The target was peptidase P60 from Shewanella, possibly a single domain of the protein. Its binding site combined a short helical stretch with serine-rich loops and neighbouring strands.

Target sequence: MRRRSIGLLSLLILGLGGCAATQDEVSAIQAAEPAAPRSVPQLTHYQALLALHEEWRGVPYRFGGNSKRGIDCSALVALALKDMLGKQLPRTVAEQRRLGKEVPRNELQSGDLLFFKTGSSSRHVGIYLDKDRFLHASTSKGVTVSSLLNPYWAAKYWVAKRLW

Starting minibinder, 74 residues: MSPEERALTQKYLEEVAEEGDKAAEELKKNGASPAEVKAALKAIYEKYKPKFTSPESLKDLEQMHDGMNDDHVQ

The target's helical stretch presented P151, Y152, W153, A155 and K156, while the segments T118–S122 and S138–K141 offered mostly polar groups. The binder faced this surface with helices 1 and 3 and its C-terminal tail. Every structure and binding outcome described here was computed, not measured. Each candidate was made from the parent, meaning the best design so far, and compared with it.

## Candidate 1: D70S

Binder D70, in helix 3, hydrogen-bonded to target S138 and S140 and lay against K141. With serine there, the modelled interaction got weaker, and the mutation was dropped. No reliable binding pose emerged; serine may have lacked the reach or charge this polar segment favored.

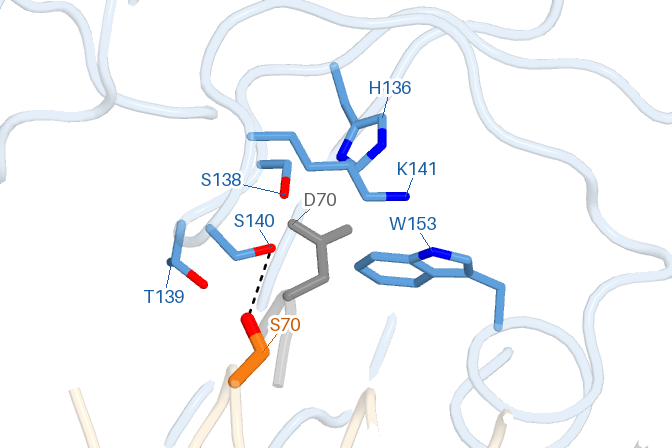
D70S near target H136, S138, T139, S140, K141 and W153, with the old side chain gray, the new one orange and target residues blue. Only one of the repeated predictions is pictured each time, with dashes for its possible hydrogen bonds; only those that persist from model to model count as bonds in the text.

## Candidate 2: M64F and D70E

In helix 3, M64 rested on target P151 and Y152, while D70 bonded to target S138 and S140. The pair weakened the predicted interaction and was set aside. The binder could not be placed with confidence. A rigid ring or a longer acid might have fitted poorly, but their effects could not be separated.

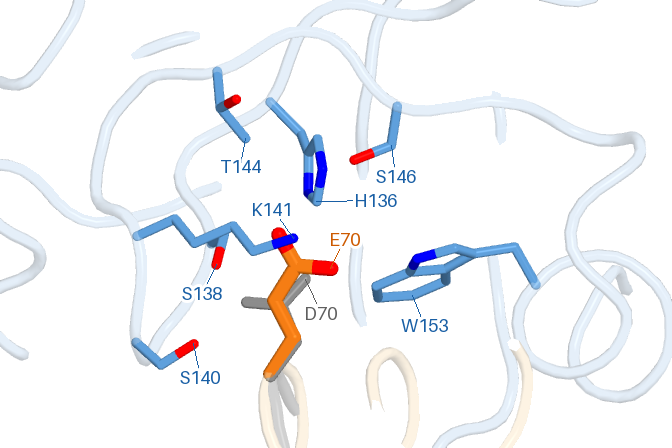
D70E laid onto the parent's pose, near target S138, S140, K141 and W153.

## Candidate 3: G67W

G67, in helix 3, only grazed target Y152. The modelled interaction was weaker with tryptophan, so the parent stayed. The pose was uncertain, possibly because a large ring needed more room than glycine had left.

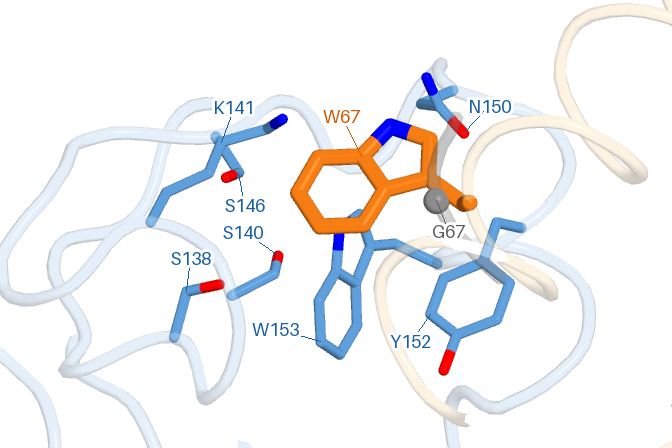
G67W among target S138, K141, N150, Y152 and W153.

## Candidate 4: M68W

The next binder residue, M68, leaned on target Y152. Tryptophan made the computed interaction far weaker and was not kept. The prediction gave no dependable pose, but a flexible methionine plausibly fitted against the tyrosine more easily than a bulky indole.

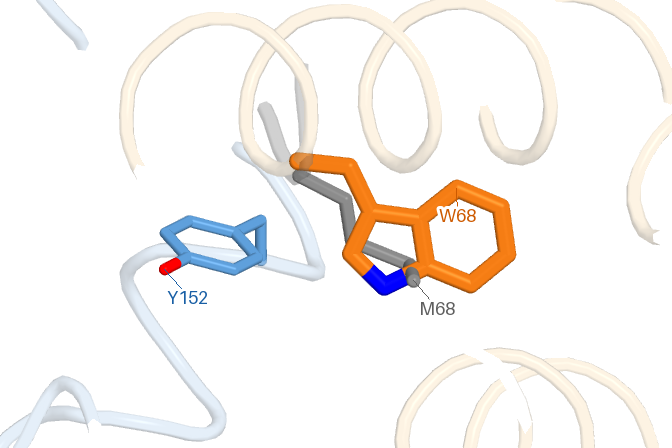
M68W beside target Y152.

## Candidate 5: G67W and M68W

These mutations together replaced the glycine that skimmed target Y152 and the methionine that rested on it. Predicted binding became far weaker, and both were discarded. Placement was again uncertain, with no sign that either tryptophan compensated for the other.

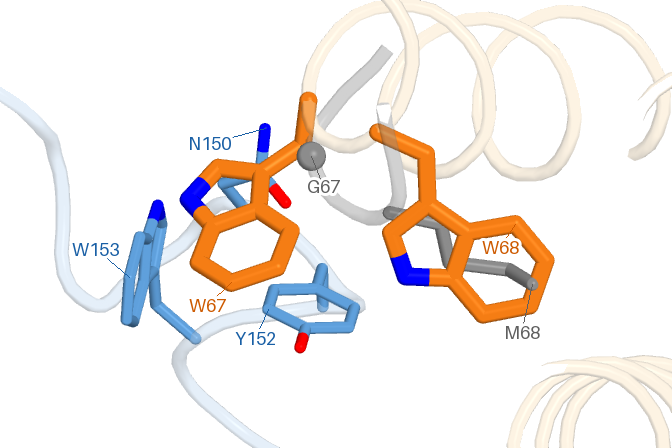
G67W and M68W laid onto the parent's pose, near target N150, Y152 and W153.

## Candidate 6: D60L and E62D

In helix 3, D60 brushed target P151, and E62 had no consistent target contact. The modelled interaction got stronger, and this candidate became the parent.

L60 settled against target P151, while D62 remained unengaged; elsewhere, binder D70 lost a backbone hydrogen bond to target S140. Replacing a charge with a nonpolar side chain beside the proline ring was the likelier source of the gain, although neither mutation was tested alone.

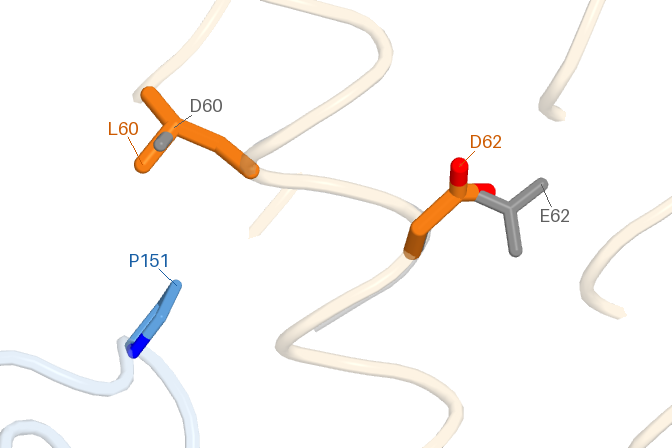
D60L and E62D, shown with target P151.

## Candidate 7: M68F

Phenylalanine replaced the binder methionine lying against target Y152. The result was a far weaker modelled interaction, so M68 stayed. F68 still met the tyrosine, but the backbone-to-backbone hydrogen bond between binder D70 and target S140 disappeared. Together with M68W, this suggested that aromatic bulk here disturbed the seating of helix 3.

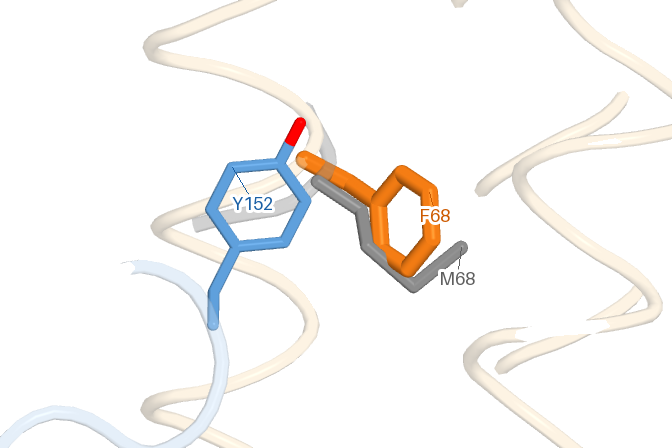
M68F next to target Y152.

## Candidate 8: D70P and Q74F

In this parent, D70 hydrogen-bonded to target S138, T139 and S140, while the tail residue Q74 lightly touched target Y61 and T139. The computed interaction weakened greatly, and neither mutation was retained.

The pose shifted, leaving P70 without steady contact and F74 just reaching target S122. Binder D71 also lost its contact with target T118 and its hydrogen bonds to T139 and Y152. Proline lacks both a carboxylate and a backbone NH and may have distorted the helix end, though Q74F could have contributed.

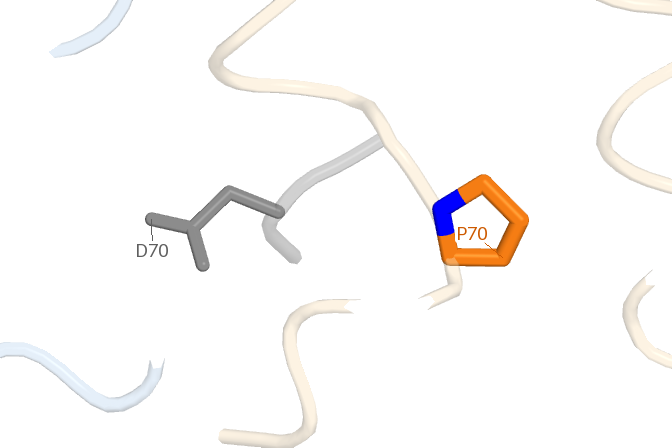
D70P with the parent laid onto the new pose and no target residue close enough to draw.

## Candidate 9: E14M

E14, in helix 1, made no lasting contact with the target. With methionine, the modelled interaction became far stronger, and the mutation was carried forward. M14 lay against target A155, and binder D70 regained its backbone hydrogen bond to target S140. Methionine probably extended the nonpolar interface by covering the alanine's methyl group.

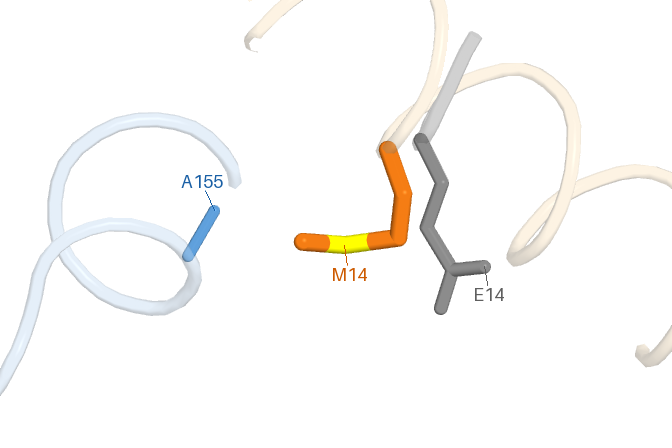
E14M beside target A155.

## Candidate 10: D71A

D71, in helix 3, contacted target T118, Y152 and W153, hydrogen-bonding to Y152 and, through its backbone, to T139. Alanine strengthened the predicted interaction and joined the parent.

A71 kept the contacts with target Y152 and W153 but not the hydrogen bonds. Binder L13 gained contact with target P151, and binder D21 with target Y152 and K156, although D70 and Q74 lost some hold on the target's T139–S140 loop. A methyl group may have suited the aromatic surface better than a carboxylate, which is costly to shield from water.

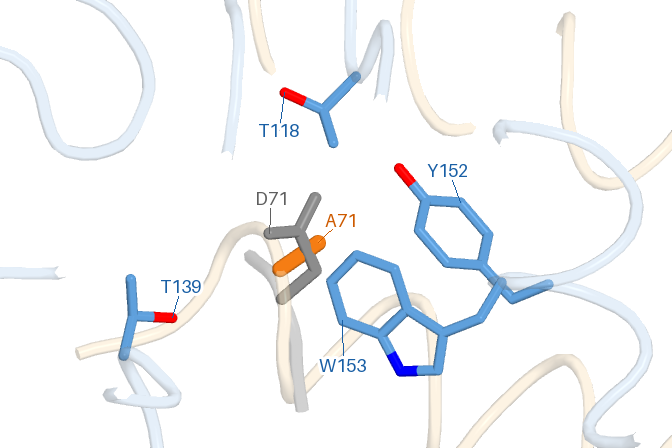
D71A among target T118, T139, Y152 and W153.

## Candidate 11: D66G

D66, in helix 3, formed a salt bridge with target K141. The modelled interaction was essentially unchanged by glycine, and the parent was retained. G66 made no steady contact, and nearby binder residues lost some contacts with target S138–S140 while gaining others. Either the salt bridge contributed little or the rearrangement offset its loss.

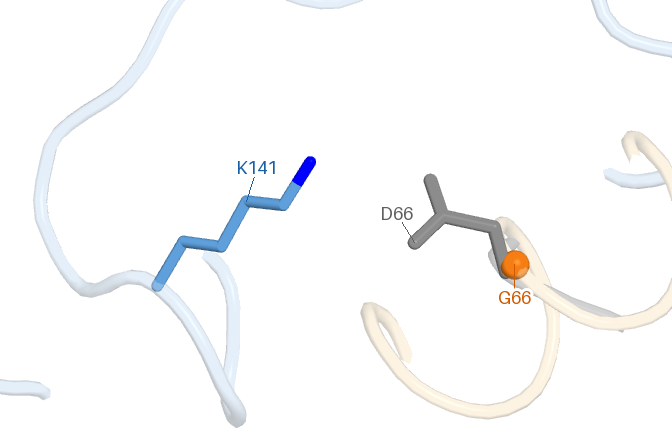
D66G near target K141.

## Candidate 12: D21W and Q63F

D21, in helix 1, sat against target T118 and G119, hydrogen-bonded to Y152 and formed a salt bridge with K156. Q63, in helix 3, touched target P151 and bonded through its backbone to N150. Together the mutations gave a weaker computed interaction and were dropped.

In a shifted pose, W21 lay against target G119, S120 and K156 without the aspartate's polar bonds. F63 kept its backbone bond and spread across target L149–P151. Binder E25 lost its hydrogen bonds to target S121, and binder L60 left target P151. The added packing apparently did not repay these losses, but neither mutation was isolated.

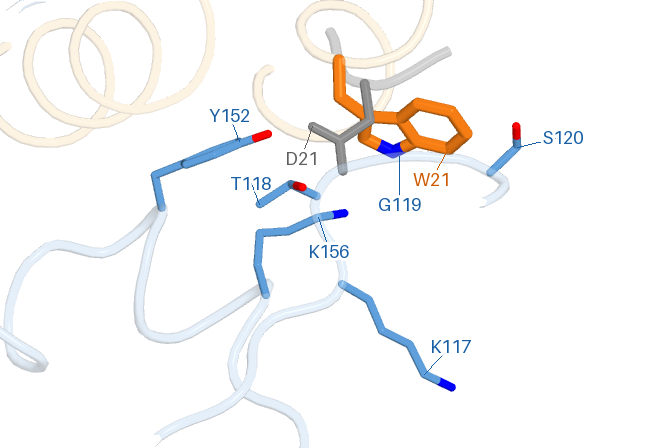
D21W near target T118, G119, S120, Y152 and K156.

## Candidate 13: D21E

This mutation lengthened the binder acid that bonded to target Y152 and K156. The modelled interaction got far weaker, so aspartate stayed. E21 preserved the salt bridge and the contact with target G119 but lost T118 and Y152. Binder L13 and E25 also let go of target P151 and S121, respectively. Charge alone seemed insufficient without aspartate's shorter reach.

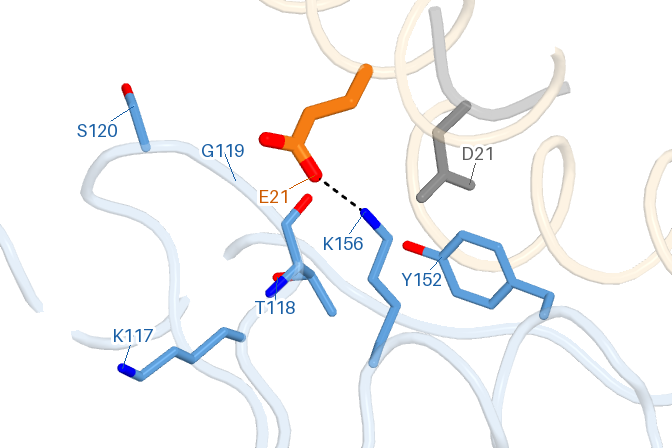
D21E with target T118, G119, S120, Y152 and K156.

## Candidate 14: Q63M

Binder Q63 rested on target P151 and made a backbone hydrogen bond to N150. Predicted binding held about level with methionine, and the parent stood. M63 kept both interactions and added packing against target N150. The position may have been tolerant because its hydrogen bond did not need the side chain.

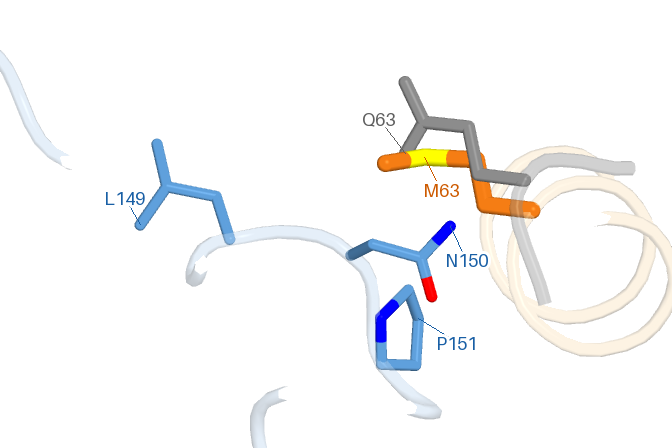
Q63M beside target L149, N150 and P151.

## Candidate 15: D21F

Phenylalanine replaced the binder aspartate lodged among target T118, G119, Y152 and K156. A far weaker modelled interaction followed, and the mutation was rejected. There was no trustworthy pose to inspect, but the ring could not have reproduced the carboxylate's hydrogen bond or salt bridge.

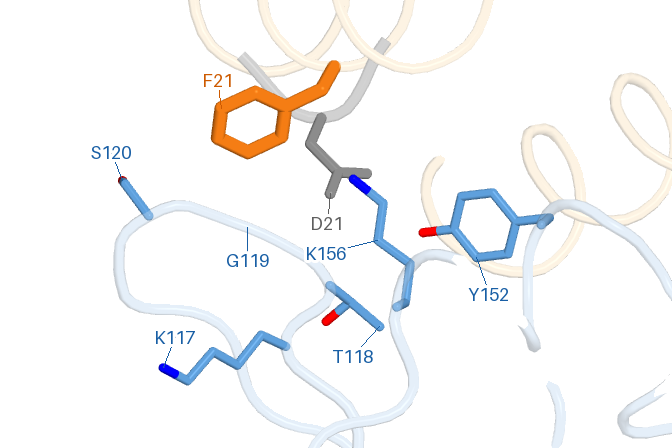
D21F among target T118, G119, S120, Y152 and K156.

## Candidate 16: A17F

A17, in helix 1, made only glancing contact with target Y152, A155 and K156. The computed interaction was much weaker with phenylalanine, and alanine remained. F17 pressed against those residues, but binder L13, M14 and D21 lost contact with target P151, A155 and T118, respectively. The ring probably acted as a wedge under helix 1.

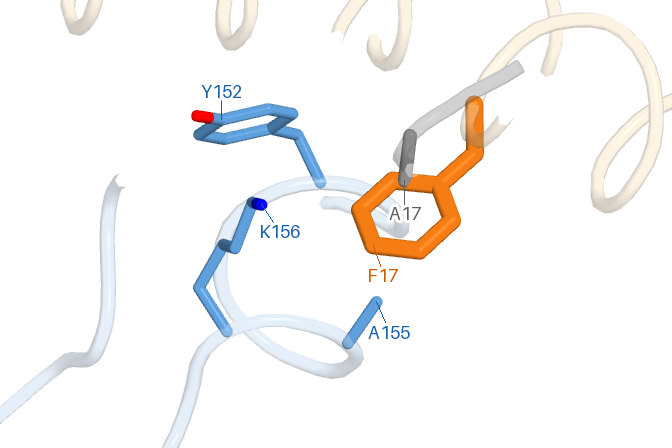
A17F near target Y152, A155 and K156.

## Candidate 17: D21A

Alanine removed the binder carboxylate that engaged target Y152 and K156. This left the modelled interaction far weaker, and the parent was kept. A21 scarcely reached target T118 and K156. Binder H72 gained packing against target Y152, but E25 and H72 lost hydrogen bonds to target S121 and T139, respectively. Aspartate thus appeared to help position the wider interface.

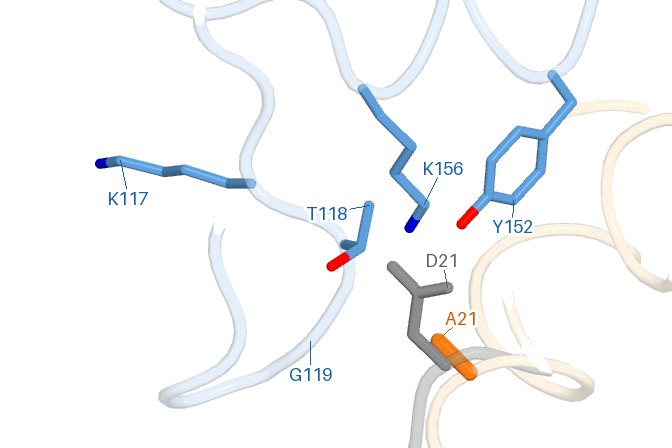
D21A with target K117, T118, G119, Y152 and K156.

## Final design

The best design was candidate 10, carrying E14M, D60L, E62D and D71A. Its modelled interaction was far stronger than that of the starting design, and its interface was predicted with confidence.

Final sequence: MSPEERALTQKYLMEVAEEGDKAAEELKKNGASPAEVKAALKAIYEKYKPKFTSPESLKLLDQMHDGMNDAHVQ

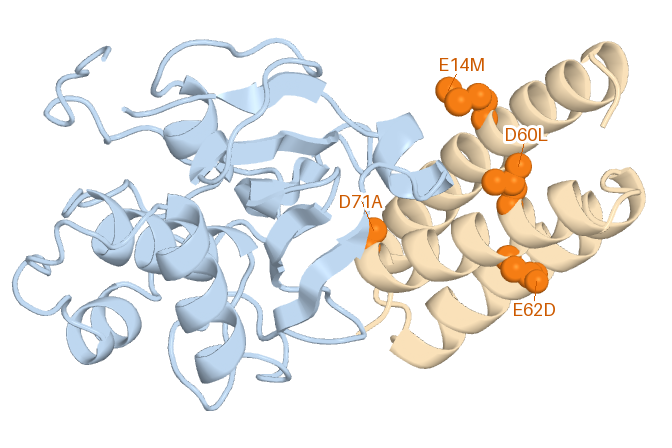
The final complex, with the target pale blue, the binder pale orange and the side chains from E14M, D60L, E62D and D71A as orange spheres.

## What the predictions favored

Over the target's helical stretch, the predictions favored nonpolar, nonaromatic binder side chains: L13, L60 and M64 around target P151, M14 on target A155, M68 on target Y152, and a small A71 against target Y152 and W153.

At the polar edges, they favored short acids. Binder D21 linked target Y152 and K156 and outperformed every replacement tried, while binder D70 engaged target S138–K141. Binder E18 paired with target K156 and binder E25 bonded to target S120 and S121, though neither was varied. Q63M and D66G were tolerated without gain.

The predictions argued against changing the length or charge of D21, replacing D70, or placing aromatic rings at binder positions 17, 67 and 68, near target Y152.